# Side-chain changes in a nanobody modelled against a MerR family regulator

A helical glutamate, with two arginines about one turn away, lay at the centre of the site studied on this target, a MerR family transcriptional regulator from Actinomycetes. The binder was a nanobody of 123 residues. All structures and outcomes described here were computed, and none was measured.

Target sequence: MDEQSRGVFAISVAAGMASMQVQNLRVYERKGLLEPDRTAGGTRLYSPADVERLRRIGELLDEGLNLAGVAKVLDLEEQVSQLAEGSPSRAVNPRPGPGASRIQPR

Starting nanobody: EVQLVESGGGVVQPGGSLRLSCAASGFYDAHVDYYWYRQAAGIERELIASIMWLHMSYYVDSVKGRFTISRDNSENTMYLQMNSLRAEDTGLYYCAAYQRSLMLSFAWWYYYWGQGTLVTVSS

Co-folded model of the target and the binder:
């Protein structure tokens, strides 16, 4: 697992880093936009990649998309990112949340 | 092309201080989030501190109160001030940064890594 995909932030920290309310993070997880790590006790831990994905969700919402639209854009961006991994000149892409666990595997 | 260059590593006695720098170039968007990682021998790299483009910072418990992350956007440079250093702080320190690619007009999730700077804390 890539270091940037390792959960380290509590929900309140991740929400603050992304300039969001905690409830928004729970909604996004429920909608499948984000899948944070969990401790053995079930506590959510967010990775740096999760924080950057949250920032992207916020940007797309500000552009006027609803959550279904955000989900489709994130899915397409992940697919484009996977195609770009074949390029030797690019830095290793981070894997955003659950739907993108392999964008940084390499 | 994006480059991150760490500097400031060296050998220091326990209780000493070092200041690491991460000079960034080639970013298309000034809204860059920075992360410091460290890697001790035989261990995976671990996040130790971060600073968001709005200057919000985060520290892991093992460095809180001893390390301070900061940034100077006019110099495109991030800093890590390390005080009260301990033997367990020895390792390679990596700067990482996140930037979208502008080439495709999509937001790609790129983390860029420096090559690392060695910090050795020994008596």
């Amino acid at each position: 697992m890539d270091e940037q995909s390792r959960g380290v932030f509590a929900i309140s920290v991740a929400a603050g880093m992304a300039s969001m309310q905690v409830q928004n993070l729970r909604v996004y997880e429920r909608k499948g936009l984000l899948e944070p790590d969990r401790t053995a006790g079930g506590t959510r831990l967010y990775s740096p990649a999760d924080v950057e994905r949250l920032r992207r969700i916020g940007e797309l919402l500000d552009e006027g998309l609803n959550l279904a639209g955000v989900a489709k854009v994130l899915d397409l961006e992940e697919q484009v990112s996977q195609l770009a991994e074949g390029s030797p000149s690019r830095a290793v892409n981070p894997r955003p949340g659950p739907g993108a666990s392999r964008i940084q595997p390499r | 092309e994006v480059q991150l260059v760490e500097s400031g590593g060296g050998v220091v006695q326990p209780g000493g201080s070092l200041r690491l720098s991460c000079a960034a170039s080639g970013f298309y968007d000034a809204h860059v989030d920075y992360y410091w990682y460290r890697q001790a021998a035989g261990i995976e790299r671990e996040l130790i501190a971060s600073i968001m483009w709005l200057h919000m910072s985060y520290y892991v418990d093992s460095v809180k109160g001893r390390f301070t992350i900061s940034r100077d956007n006019s110099e495109n440079t991030m800093y890590l001030q390390m005080n009260s250093l301990r033997a367990e702080d020895t390792g390679l320190y990596y700067c990482a940064a996140y930037q979208r690619s502008l080439m495709l007009s999509f937001a790609w999730w790129y983390y860029y890594w420096g090559q690392g700077t060695l910090v050795t804390v020994s008596s």

Residues are numbered sequentially along each chain, not by an antibody scheme. In the starting model, the central glutamate, target E52, met binder D33, Y35, Y98 and Y111. CDR2 covered target F9, V13, G16 and M17, while CDR3 reached across R56 to the helix bearing E77 and V80. Each variant was compared with the parent sequence, meaning the best design at that point, and only improvements were carried forward.

## 1. Positions 107 and 109

Two changes were made to the binder: A to R at position 107 and W to Y at position 109. Predicted binding declined sharply. Both original residues had rested against target R56, and the variant had no reliable pose. An arginine at 107 may have been repelled by R56, but the two effects were not separated.

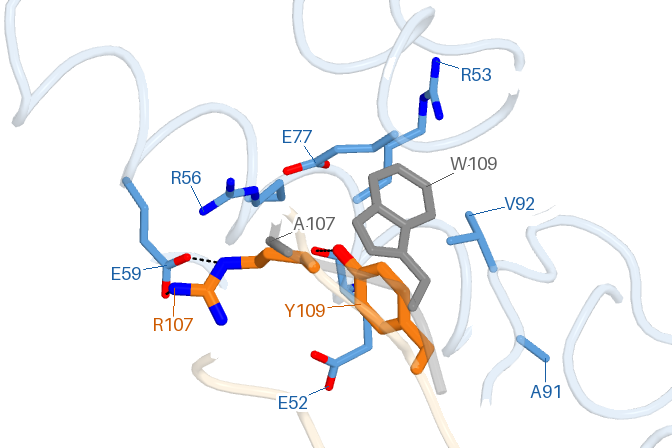
A to R at position 107 and W to Y at position 109 with target R56, E59 and E77, showing old side chains in gray, new ones in orange and target residues in blue. The close-ups each come from a single predicted structure, whose polar contacts are dashed; only those that persist from model to model count as bonds in the text.

## 2. Position 107

Relative to the parent sequence, A to F at position 107 lowered predicted affinity. Alanine had touched target R56 and made a backbone hydrogen bond to E77, whereas phenylalanine lay against V80. The pose shifted and binder Y111 lost contact with target E52, suggesting that the ring did not fit where the methyl group had.

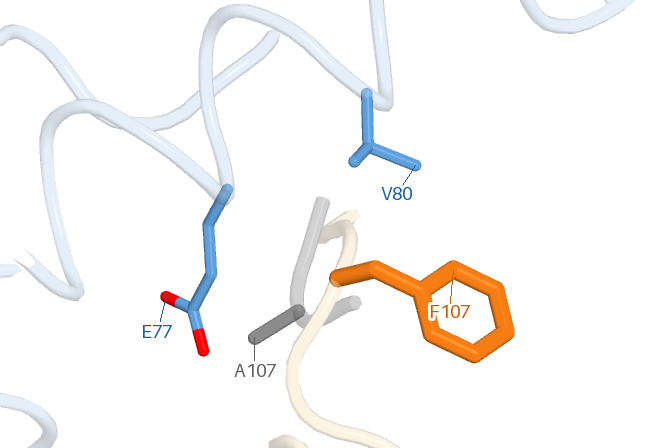
A to F at position 107 with target E77 and V80, the old binder superimposed on the new pose.

## 3. Positions 35 and 58

The predicted effect of Y to R at position 35 with Y to T at position 58 was strongly negative. Y35 had contacted target P48 and hydrogen-bonded to E52, while Y58 had covered F9 and V13. No dependable pose emerged, and losing either ring could have been responsible.

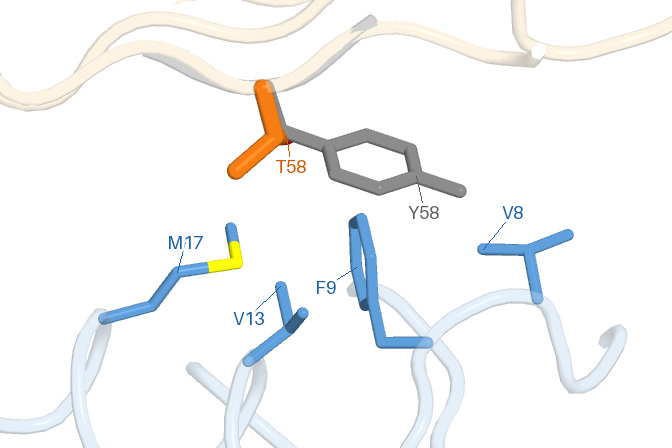
Y to T at position 58, overlaid on the parent pose, with target F9, V13 and M17.

## 4. Position 98

After Y to H at position 98, the binder was expected to bind far more loosely. Tyrosine had lain against target E52. The smaller, more polar imidazole may have covered that surface poorly, although the variant could not be placed with confidence.

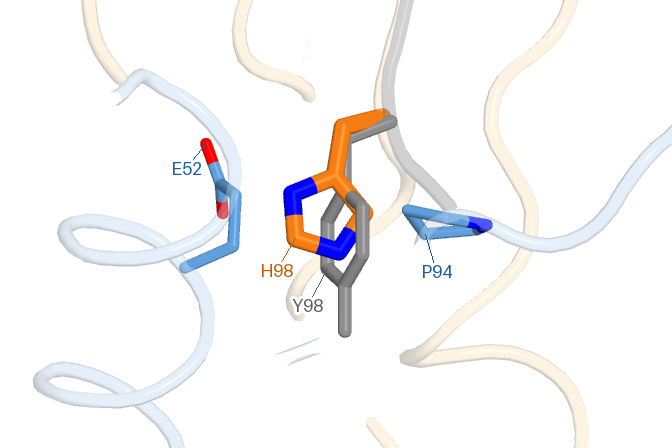
Y to H at position 98, overlaid on the parent pose, with target E52 and P94.

## 5. Positions 110 and 111

The binder received Y to E at position 110 and Y to F at position 111. The predicted outcome was an improvement, and both entered the parent sequence. Y110 had leaned on target R90 and N93, whereas E110 formed a salt bridge with R90. F111, lacking the hydroxyl, lost the hydrogen bonds to the backbone of target P48 and A49 and touched only Q4.

As the pose shifted, binder Y98 gained contacts with target Q4, P48 and A49, while E52 lost its packing with binder D33 and its hydrogen bond with Y35. The new charge pair and repacking plausibly outweighed these losses, but neither change could be credited alone.

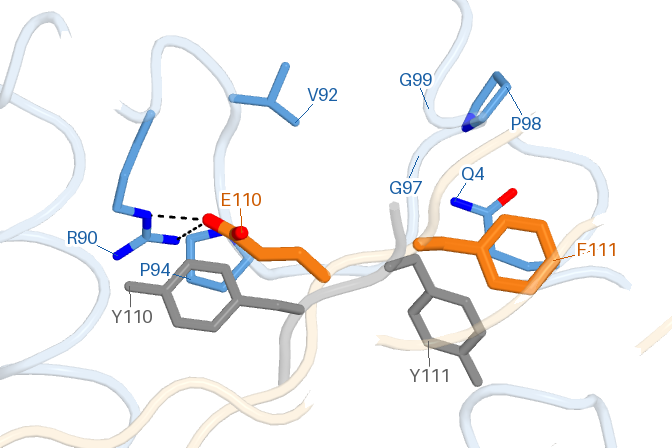
Y to E at position 110 and Y to F at position 111, with target Q4 and R90.

## 6. Position 109

Against the new parent sequence, W to E at position 109 greatly lowered predicted affinity. Tryptophan had packed against target E52 and R56 and hydrogen-bonded to E52. The variant gave no trustworthy pose, perhaps because it replaced that ring with a negative charge close to E52.

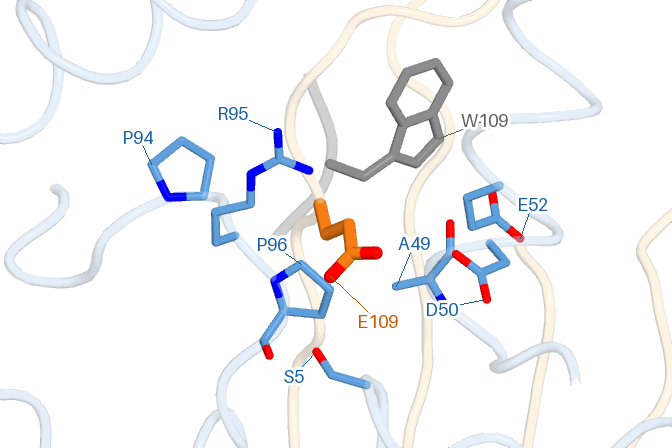
W to E at position 109, overlaid on the parent pose, with target A49, D50 and E52.

## 7. Position 54

The effect of L to S at position 54 on predicted binding was positive, and serine was retained. This CDR2 leucine had only grazed target S19, and serine made no persistent contact. A polar residue may suit an exposed position better, but the contacts did not explain the gain.

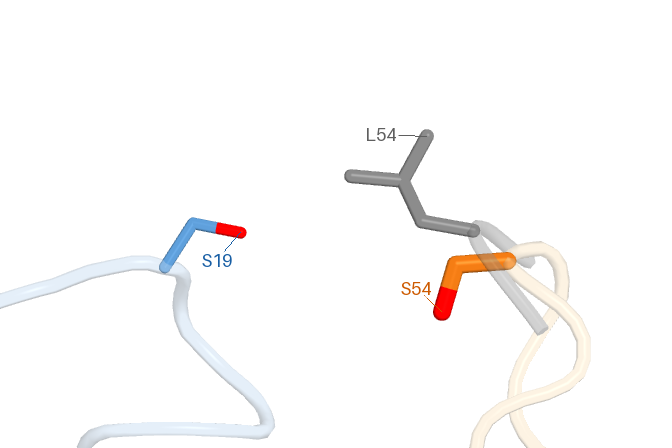
L to S at position 54, with target S19.

## 8. Position 108

After W to P at position 108, much looser binding was predicted. Tryptophan had covered target V80 and S81, and no convincing complex was found without it. Proline offers less surface and restricts the backbone, either of which could have unsettled CDR3.

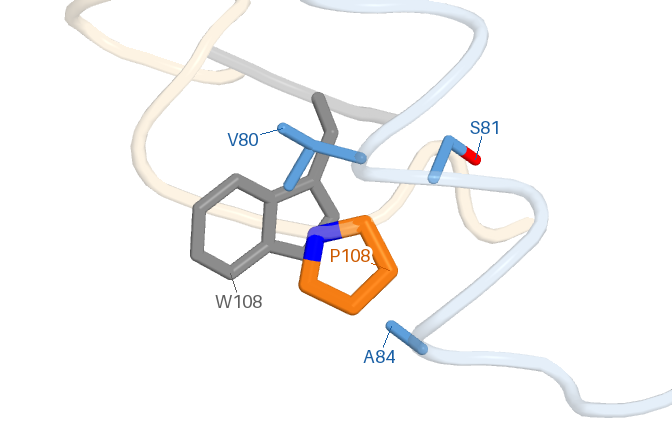
W to P at position 108, overlaid on the parent pose, with target V80, S81 and A84.

## 9. Positions 56 and 109

This variant combined M to S at position 56 with W to Y at position 109. The outcome was a steep decline in predicted binding. M56 had covered target G16 and M17, and W109 had engaged E52 and R56. Serine may have been too short and polar for its patch, but the pose was uncertain and this variant alone could not apportion the loss.

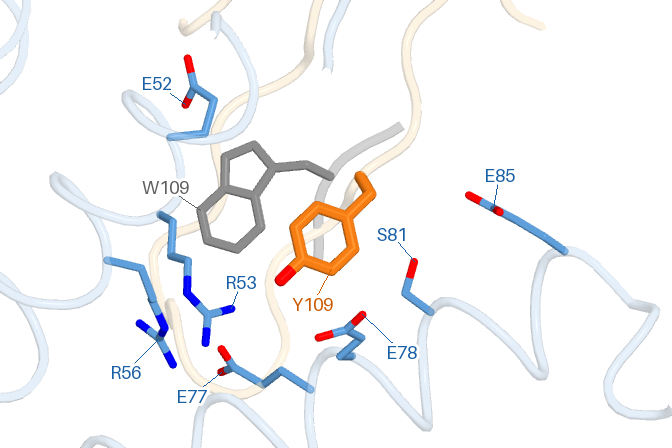
W to Y at position 109, overlaid on the parent pose, with target E52, R56 and E77.

## 10. Positions 35 and 106

With the parent sequence as the baseline, Y to F at position 35 and F to W at position 106 lowered computed affinity severely. Y35 had contacted target P48, and F106 had contacted E77. Both remained aromatic, yet no reliable pose resulted. The missing hydroxyl or the larger ring may have been responsible.

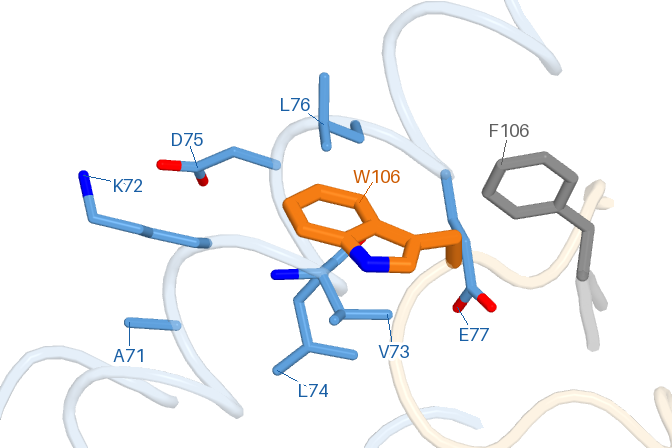
F to W at position 106, overlaid on the parent pose, with target V73, L76 and E77.

## 11. Positions 105 and 111

The modelled effect of S to F at position 105 with F to G at position 111 was strongly negative. S105 had brushed target R56 and E77, and F111 had rested on Q4. Crowding at 105, or lost packing and added flexibility at 111, could explain why the binder found no clear placement.

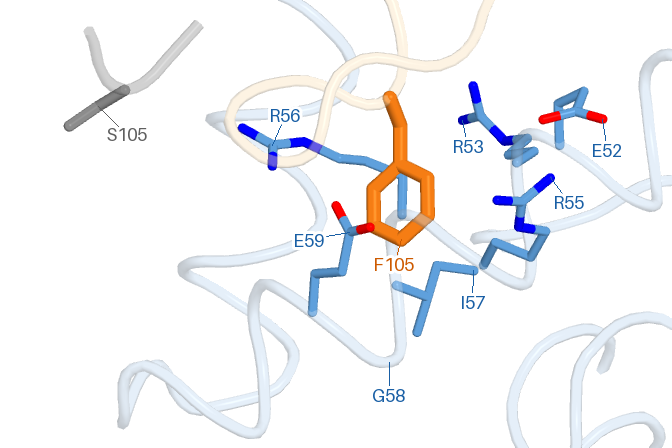
S to F at position 105, overlaid on the parent pose, with target R55, R56 and E59.

## 12. Position 50

After S to W at position 50, the binder was predicted to hold far more weakly. This CDR2 serine had sat just within reach of target F9 and M17. Despite those hydrophobic neighbours, tryptophan yielded no credible pose, possibly for lack of room.

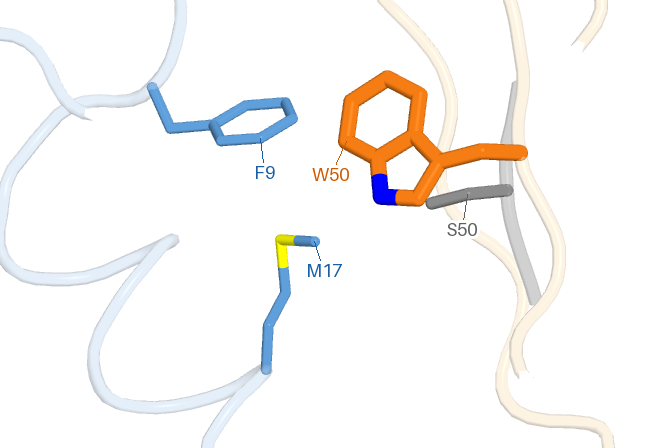
S to W at position 50, with target F9 and M17.

## 13. Position 100

A single change was made, R to N at position 100, and predicted binding fell sharply. Arginine had formed a salt bridge with target E59, despite lying near the positive R55. Short, neutral asparagine could not supply that charge pair, which may have contributed to the unresolved pose.

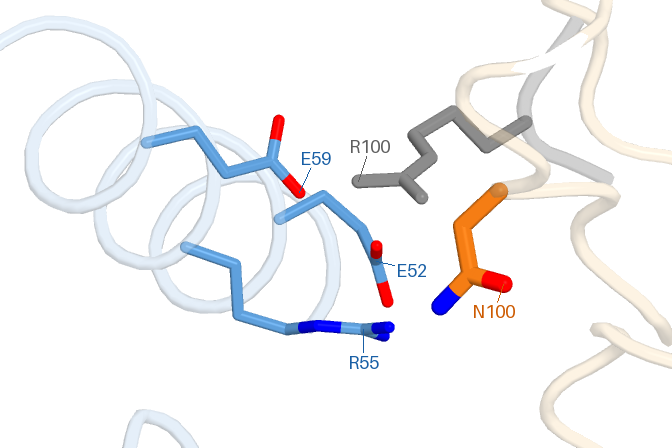
R to N at position 100, overlaid on the parent pose, with target E52, R55 and E59.

## 14. Positions 98 and 109

Compared with the parent sequence, Y to I at position 98 and W to K at position 109 greatly reduced predicted affinity. Y98 had spanned target Q4, P48, A49 and E52, and W109 had lain across E52 and R56. The model settled on no firm pose, consistent with earlier losses when either residue was replaced alone.

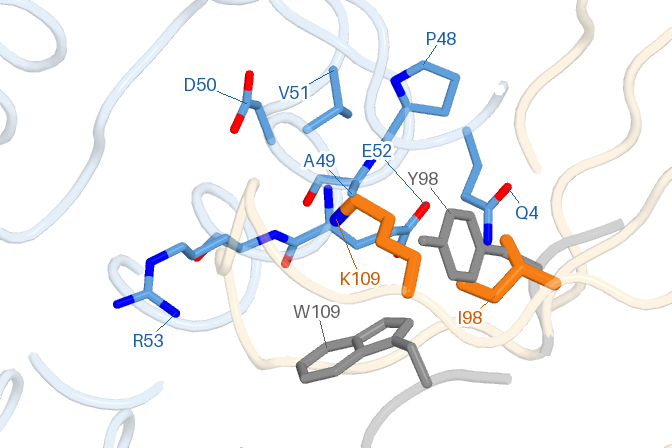
Y to I at position 98 and W to K at position 109, overlaid on the parent pose, with target Q4, P48, A49 and E52.

## 15. Positions 35 and 58

The computed effect of Y to G at position 35 with Y to L at position 58 was heavily negative. Y35 had met target P48, and Y58 had covered F9, V13 and M17. The smaller replacements probably left gaps, but their placement was unreliable and their separate contributions unknown.

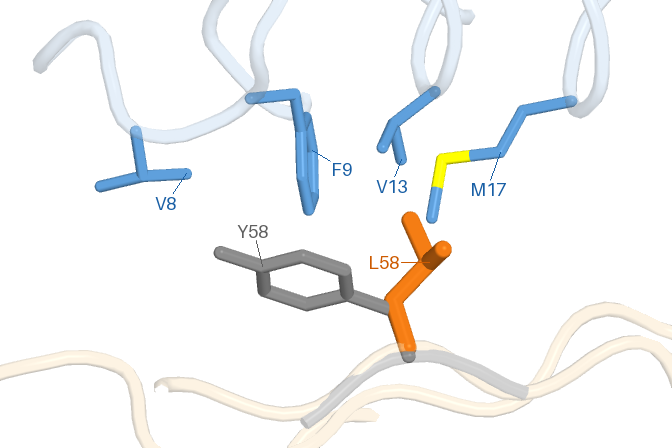
Y to L at position 58, overlaid on the parent pose, with target F9, V13 and M17.

## 16. Position 100

After R to E at position 100, far weaker binding was expected. The arginine paired with target E59 gave way to a residue likely to repel it. As with asparagine, no dependable pose remained, suggesting a need for arginine's charge or reach.

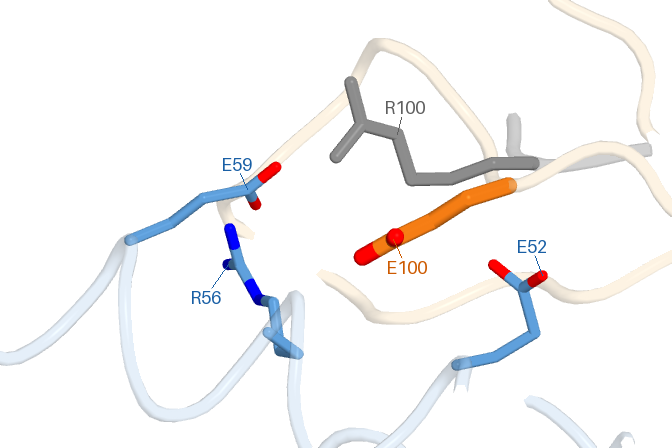
R to E at position 100, overlaid on the parent pose, with target E52, R56 and E59.

## 17. Positions 100 and 109

Two changes were introduced, R to Q at position 100 and W to Y at position 109. The result was a large predicted decline. They replaced the salt-bridge partner of target E59 and the indole over E52 and R56, leaving the pose undetermined. The loss resembled those of the other variants lacking R100.

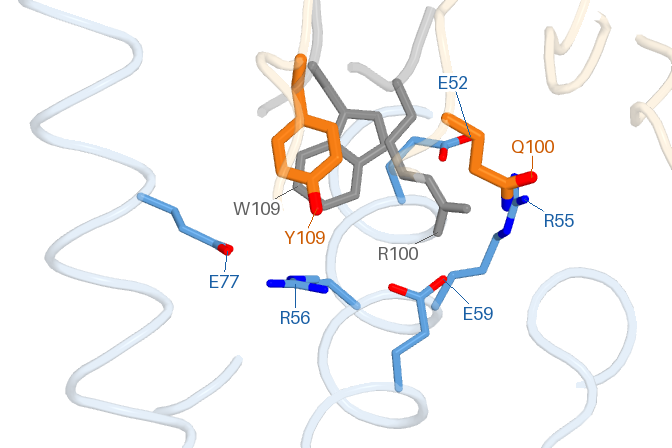
R to Q at position 100 and W to Y at position 109, overlaid on the parent pose, with target E52, R56 and E59.

## 18. Position 109

Relative to the parent sequence, W to Y at position 109 alone raised predicted affinity and was kept. Tyrosine preserved the packing against target E52 and R56, added R55, and hydrogen-bonded to E59 instead of E52. The pose shifted, and binder D33 again packed against target E52. A ring tipped with a hydroxyl appeared well suited to these long, charged side chains.

Variants 9 and 17 had carried this change on the same parent, so their losses pointed to serine at 56 and glutamine at 100. Variant 1, made on an earlier parent, implicated arginine at 107 less directly.

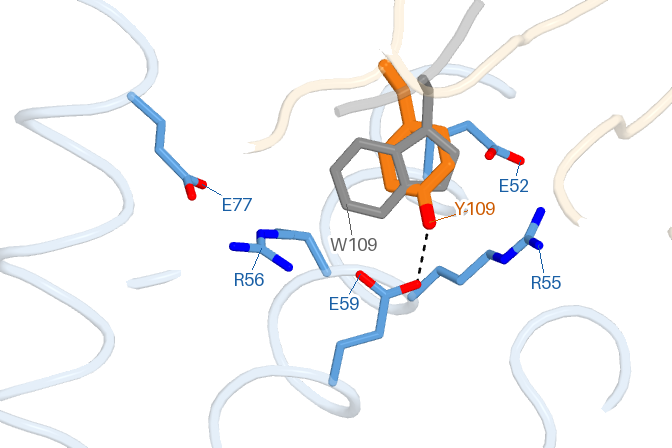
W to Y at position 109, with target E52, R55, R56 and E59.

## The resulting design and the target's preferences

The best design was variant 18, predicted to bind far better than the starting nanobody. It carried L to S at position 54, W to Y at position 109, Y to E at position 110 and Y to F at position 111.

Final sequence: EVQLVESGGGVVQPGGSLRLSCAASGFYDAHVDYYWYRQAAGIERELIASIMWSHMSYYVDSVKGRFTISRDNSENTMYLQMNSLRAEDTGLYYCAAYQRSLMLSFAWYEFYWGQGTLVTVSS

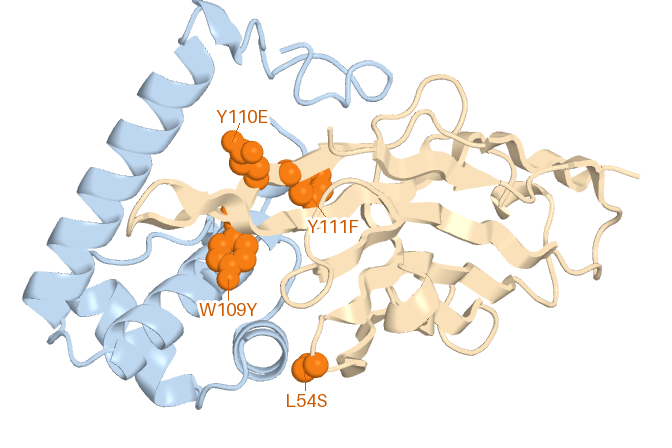
The final complex, with the target in pale blue, the binder in pale orange and side chains that differ from the start as orange spheres.

The final interface was modelled with confidence. Around target E52, the predictions favored tyrosines at binder positions 98 and 109, and disfavored histidine at 98 and glutamate at 109. They also favored arginine at 100 over every replacement tried, although its salt bridge to target E59 was absent from the final model and so could not be the whole explanation. Binder E110, facing target R90, and F111, facing Q4, were favored as a pair.

On either side, the predictions favored large nonpolar side chains: binder M56 over target G16 and M17, and W108 over V80, S81 and A84. Binder Y35, Y58 and F106 also lined the interface, but were changed only in pairs, so their individual importance remained uncertain. Small residues were preferred elsewhere, namely serine at 50 and 54 and alanine at 107. The changes to avoid, by these predictions, were added bulk at 50 or 107, serine at 56, proline at 108 and loss of the arginine at 100.